Nanobody mutations against an SRPBCC family protein

This site on an SRPBCC family protein from Henriciella mixes acidic and basic side chains with nonpolar patches across helices and loops. A binder must cover the greasy parts without burying a charge unpartnered. All structures and binding verdicts here come from computation, not experiment.

Target: MTQHVIEDDFATLTAPTTLLIKRWLPGKRERVWDYLTDSDLRRKWLAAGDMAPTPGHKFTLTWRNDDLSPDAPAPEGKSGEHSLDSEIVTFDPPEKLEFRWGNGTVTFKLEQKGEKTLLTLTHTGIETRSGRVGISTGWHSHLDLLVSEVSGTERDAFWTKYEALNKIYEERVPA

Starting nanobody: EVQLVESGGGVVQPGGSLRLSCVASRIPYGIVLMAWYRQTPGNQRDWLATILDESTLRYADSVKGRFTVSRDNAKNTVYLQMNSLRPEDTALYYCRDIIHRYWGQGTLVTVSS

Numbering is sequential along each chain, not an antibody scheme. Mutated residues are the binder's, and the partners they touch are the target's. Each variant is built on and compared with the incumbent, the best design so far.

In CDR2, Asp53 forms a salt bridge with Lys167 and Thr56 grazes Glu163. How does D53S+T56N affect the thermodynamic favourability of binding?

Result: It is predicted to go up, making this the incumbent. Ser53 gives up the bridge, while Asn56 hydrogen-bonds to Glu163. Removing an acid near that glutamate may also help.

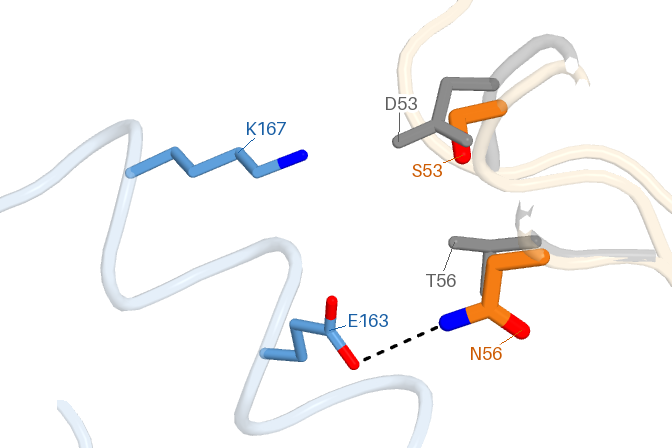
D53S+T56N beside Glu163 and Lys167, with old side chains gray, new ones orange and target residues blue. The close-ups each come from a single predicted structure, whose polar contacts are dashed; only those that persist from model to model count as bonds in the text.

Leu33 in CDR1 packs against Thr160, Lys161 and Ala164. Arg101 in CDR3 pairs with Asp9 and Asp144, despite nearby positive charges. What does L33S+R101P do to binding?

Result: Negative, strongly so in the prediction, with no reliable pose. Losing either the nonpolar packing or the salt bridges could be responsible.

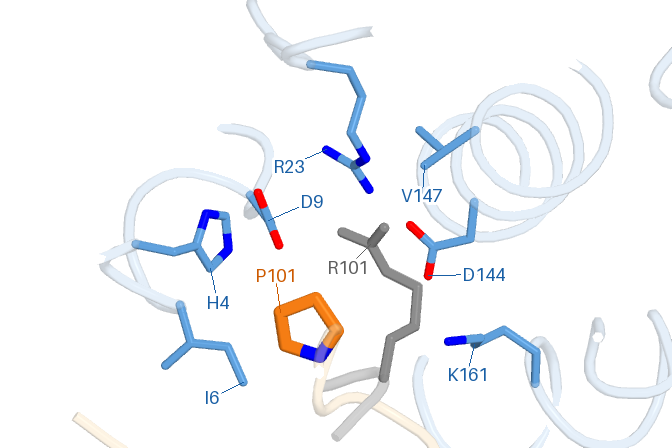
R101P near the target's Asp9, Arg23, Asp144 and Lys161.

Val32 rests on Ala164, and His100 on Ile6. Is V32W+H100E a gain-of-affinity change?

Result: No, predicted affinity falls sharply, and no trustworthy pose emerges. Tryptophan may crowd the helix, or glutamate may suit its nonpolar neighbour poorly.

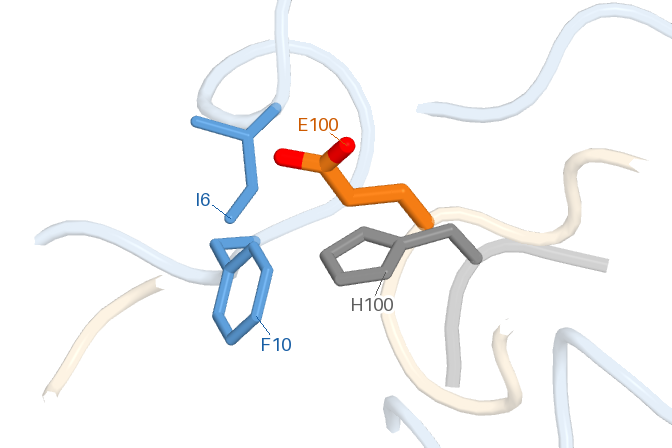
H100E beside the target's Ile6 and Phe10.

Arg58 brushes Asp71 and Ala72, and Tyr102 packs against Ile6. How does R58N+Y102R affect the favourability of binding?

Result: It is essentially unaffected in the model, and the incumbent stays. Neither new residue keeps a steady contact, suggesting that the old ones contribute little at this stage.

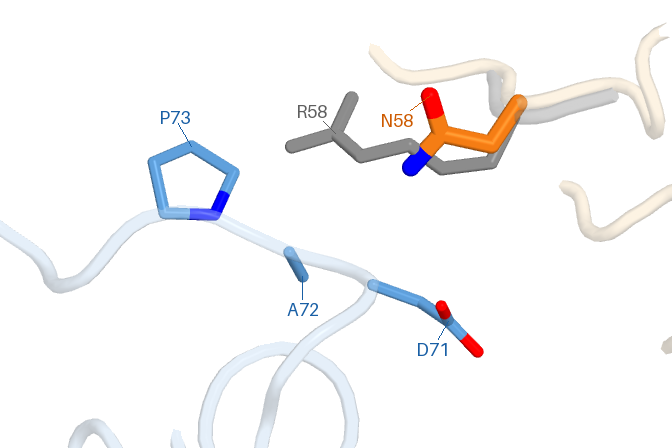
R58N near the target's Asp71, Ala72 and Pro73.

Arg96 lies against Glu154 and pairs with Asp156, while Arg58 is peripheral. What is the effect of R58G+R96K?

Result: Negative, by prediction. Gly58 has no steady partner. Lys96 keeps the salt bridge, but it and the binder's Trp103 lose Glu154, so arginine's broad, flat tip may matter beyond its charge.

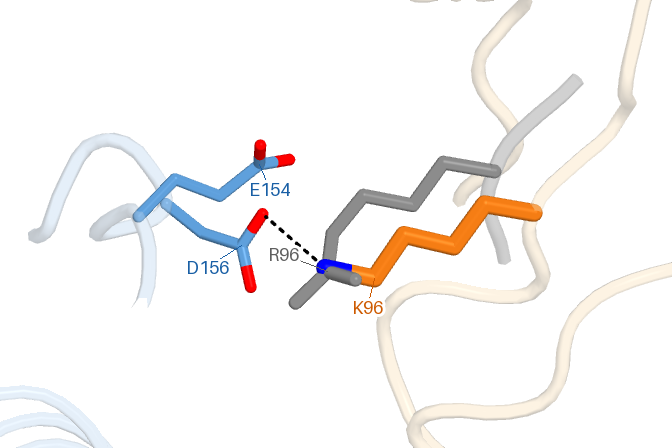
R96K beside the target's Glu154 and Asp156.

Val32 touches Ala164, and Leu57 has no steady partner. Does V32I+L57K gain affinity?

Result: No, computed affinity drops. Ile32 shifts to Ile168, Lys57 finds no partner, and the binder's Tyr29 leaves Arg172. These contacts do not show which mutation is costly.

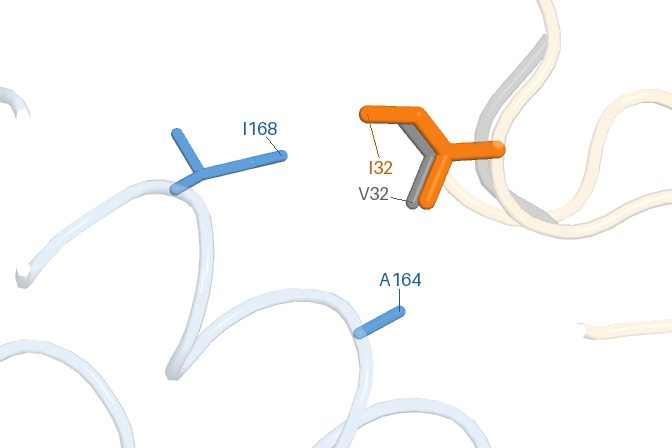
V32I beside the target's Ala164 and Ile168.

Thr50 skims Thr160, and Asn56 hydrogen-bonds to Glu163. How does binding favourability respond to T50W+N56Y?

Result: It goes down steeply in the prediction. Both rings pack against those same partners, but the hydrogen bond disappears and the binder's Leu33 loses Lys161. The bulk may displace the nanobody.

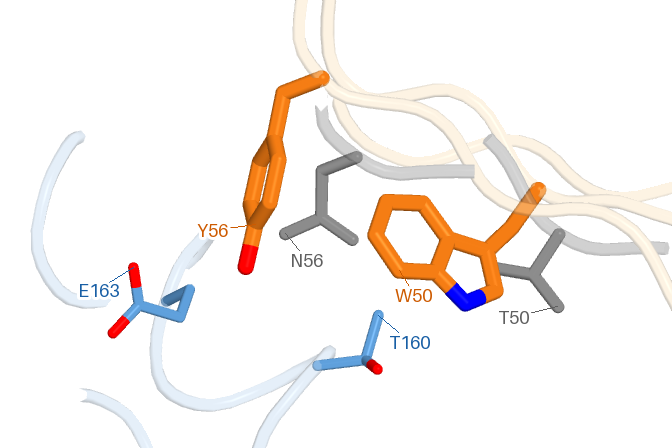
T50W+N56Y against the target's Thr160 and Glu163.

Val32 sits on Ala164 and His100 on Ile6. What is the effect of V32I+H100G?

Result: Positive, as modelled, and this becomes the incumbent. Ile32 spans Ala164 and Ile168, Gly100 makes a backbone hydrogen bond to His4, and the binder's Tyr29 trades Arg172 for Ile6. Glycine may let CDR3 settle closer. V32I also appears in a losing variant, so its own contribution is uncertain.

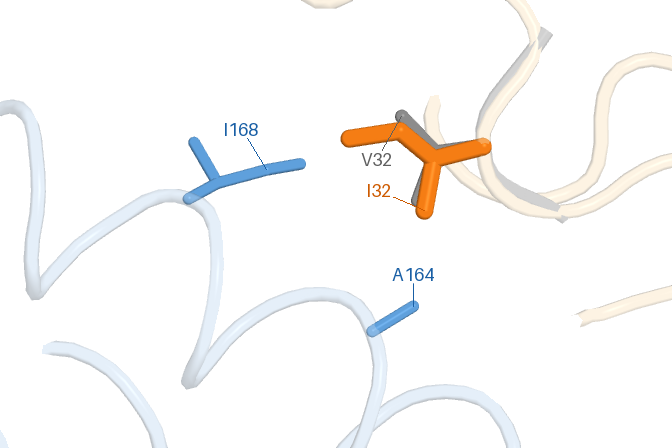
V32I with the target's Ala164 and Ile168.

Tyr29 covers Ile6, Phe10 and Ile168, while Asn56 now only grazes Glu163. Is Y29G+N56S a gain-of-affinity change?

Result: No, predicted affinity is much lower. Ser56 still grazes Glu163, but Gly29 abandons the nonpolar patch, the likelier cause, and framework contacts rearrange.

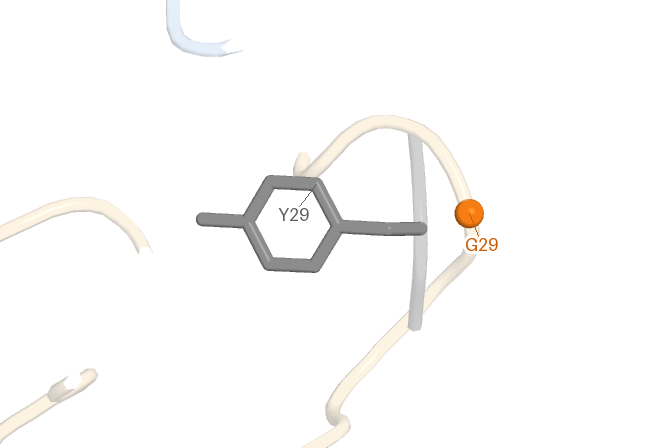
Y29G, with the old binder laid onto the new pose and no target residue near enough to draw.

Ile99 packs against Leu165 and Ile168, and the Gly100 backbone bonds to His4. How does I99W+G100R affect binding favourability?

Result: It is predicted to plunge, with no dependable pose. Two large side chains probably overfill this stretch.

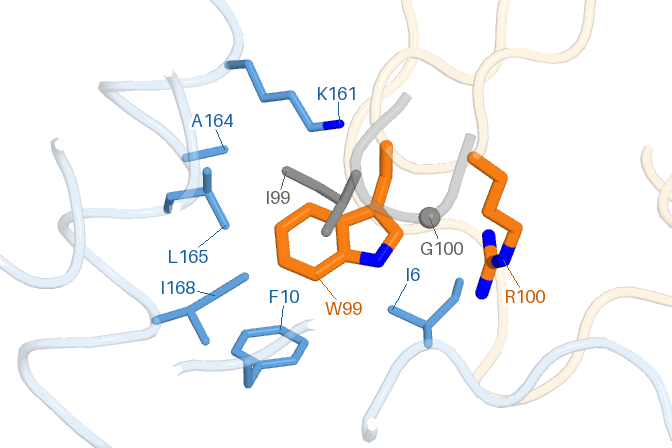
I99W+G100R among the target's Ile6, Phe10, Leu165 and Ile168.

Ile98 rests on Asp156, its backbone bonding to Lys161. Tyr102 now packs against His4 and Ile6 and hydrogen-bonds to their backbone. What is the effect of I98M+Y102W?

Result: Negative, in the model. Met98 keeps only the backbone bond, and Trp102 only the Ile6 packing. The binder's Tyr37 and Arg96 also lose Glu154, suggesting a looser fit overall.

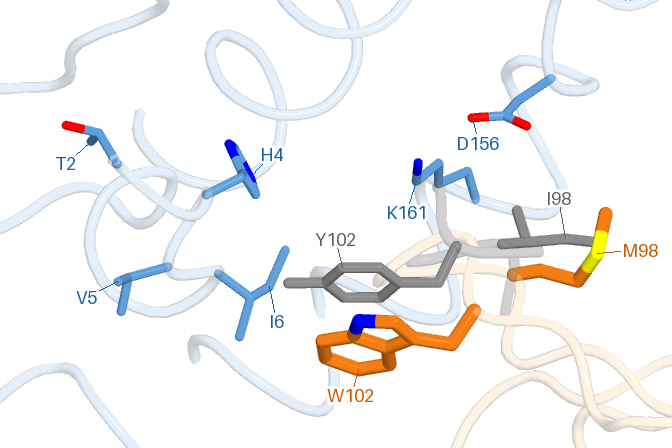
I98M+Y102W near the target's His4, Ile6, Asp156 and Lys161.

Leu33 lies on Thr160, Lys161 and Ala164, and Ile98 contacts Asp156 and Lys161. Does L33K+I98Y gain affinity?

Result: No, expected affinity is far lower, and the pose is unresolved. Lysine beside Lys161 could be repelled, though the tyrosine may also interfere.

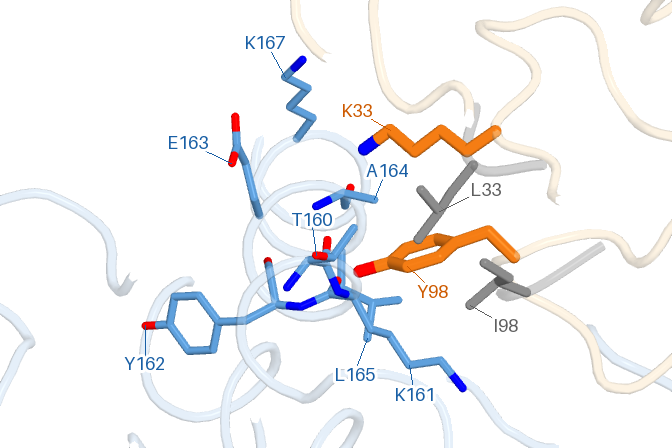
L33K+I98Y laid onto the earlier design's pose, near the target's Thr160, Lys161 and Ala164.

Tyr29 spans Ile6, Phe10 and Ile168, and Ile98 meets Asp156 and Lys161. How does Y29L+I98Y affect binding favourability?

Result: It goes down greatly in the prediction. Tyr98 retains both partners, but Leu29 reaches only Phe10, and the binder's Ile32 loses Ala164. Leucine may cover too little, or tyrosine may shift the fit.

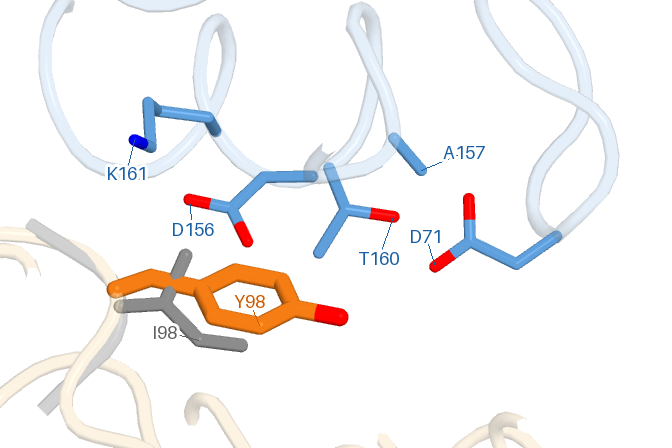
I98Y near the target's Asp156, Thr160 and Lys161.

Tyr29 holds the same patch, and Arg58 now packs against Ala72. What does Y29W+R58Q do?

Result: Negative, as computed. Gln58 hydrogen-bonds to Thr160, but Trp29 misses Ile6 and the binder's Tyr102 loses its bond to His4. Ring shape seems to count as well as size.

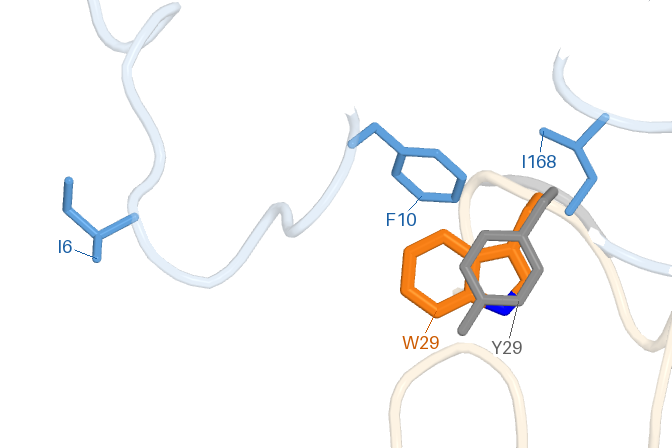
Y29W beside the target's Ile6, Phe10 and Ile168.

Leu33 covers Thr160, Lys161 and Ala164, and Arg96 engages Glu154 and Asp156. Is L33D+R96P a gain-of-affinity change?

Result: No, modelled affinity falls heavily, without a credible pose. Aspartate would be costly to bury, while proline removes a salt bridge and may distort the strand.

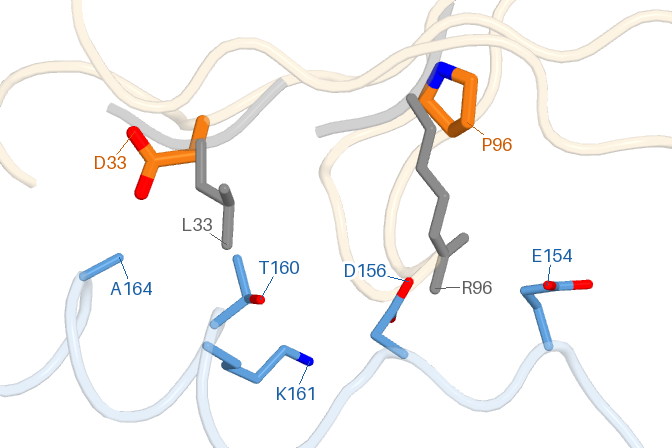
L33D+R96P laid onto the earlier design's pose, near the target's Glu154, Asp156 and Lys161.

Neither Ile31 nor Ser53 has a steady target contact. How does I31L+S53L affect binding favourability?

Result: It is predicted to go up, and this variant takes over as incumbent. Leu31 remains uninvolved, while Leu53 packs against Glu163 and Lys167, probably along their hydrocarbon stems. That is the likelier source of the gain, though it is not tested alone.

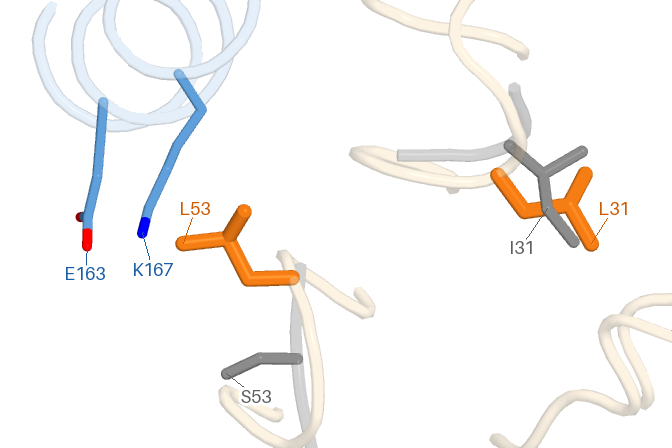
I31L+S53L, with the target's Glu163 and Lys167.

Leu33 lies against Thr160, Lys161 and Ala164. Arg101 bridges Asp9 and Asp144 and hydrogen-bonds to His4. What is the effect of L33K+R101S?

Result: Negative, by a wide predicted margin, and no convincing pose is found. Serine cannot replace the salt bridges, and lysine likely fits the leucine's place poorly.

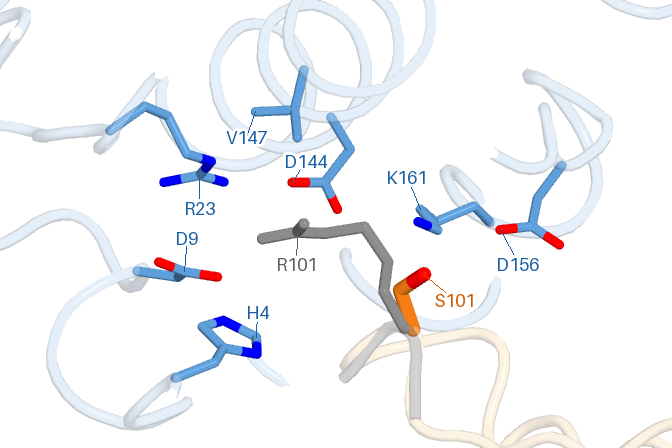
R101S laid onto the earlier design's pose, near the target's His4, Asp9 and Asp144.

Leu52 packs against Glu163 and Ala164, and Tyr102 grips His4 and Ile6. Does L52T+Y102R gain affinity?

Result: No, predicted affinity declines. Arg102 keeps part of that grip. Thr52 has no steady contact, and the binder's Leu53 loses both partners, although its Glu54 pairs with Lys167. Y102R is tolerated in an earlier background, which tentatively points to L52T.

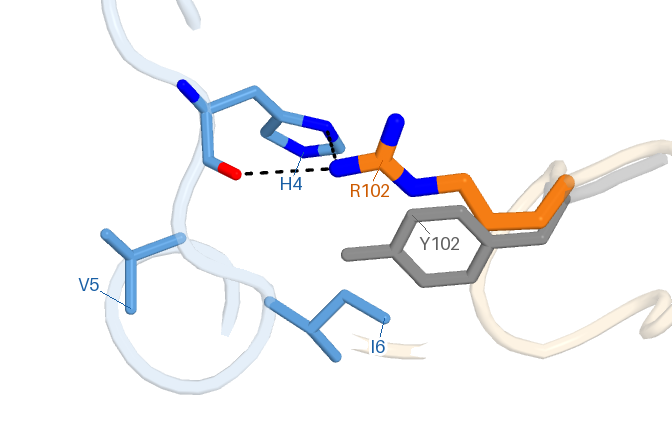
Y102R beside the target's His4, Val5 and Ile6.

The best design carries I31L+V32I+D53L+T56N+H100G. It is predicted to bind far better than the start, with a confidently modelled interface.

Final nanobody: EVQLVESGGGVVQPGGSLRLSCVASRIPYGLILMAWYRQTPGNQRDWLATILLESNLRYADSVKGRFTVSRDNAKNTVYLQMNSLRPEDTALYYCRDIIGRYWGQGTLVTVSS

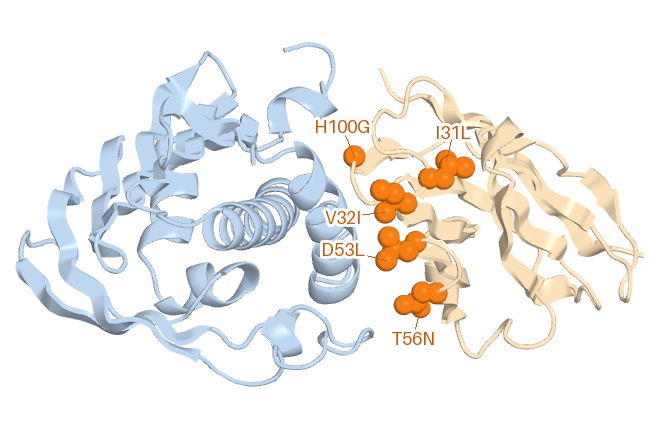
The final complex, target pale blue and binder pale orange, with side chains that differ from the start as orange spheres.

The predictions favor medium-sized aliphatic side chains along the target helix from Thr160 to Ile168, supplied by the binder's Ile32, Leu33, Leu52, Leu53, Ile98 and Ile99. They favor tyrosine at binder position 29, covering the target's Ile6, Phe10 and Ile168, and glycine at 100 with tyrosine at 102, hydrogen-bonding to the target's N-terminal segment. The target's acids are met by binder arginines: Arg101 for Asp9 and Asp144, and Arg96 for Asp156 and Glu154, the latter also contacted by framework Tyr37 and Trp103.

The predictions disfavor polar or charged residues at binder position 33, loss of either arginine, and large aromatics at 32, 50, 56, 98 or 99. Because every variant pairs two mutations, these preferences are inferences from combined effects.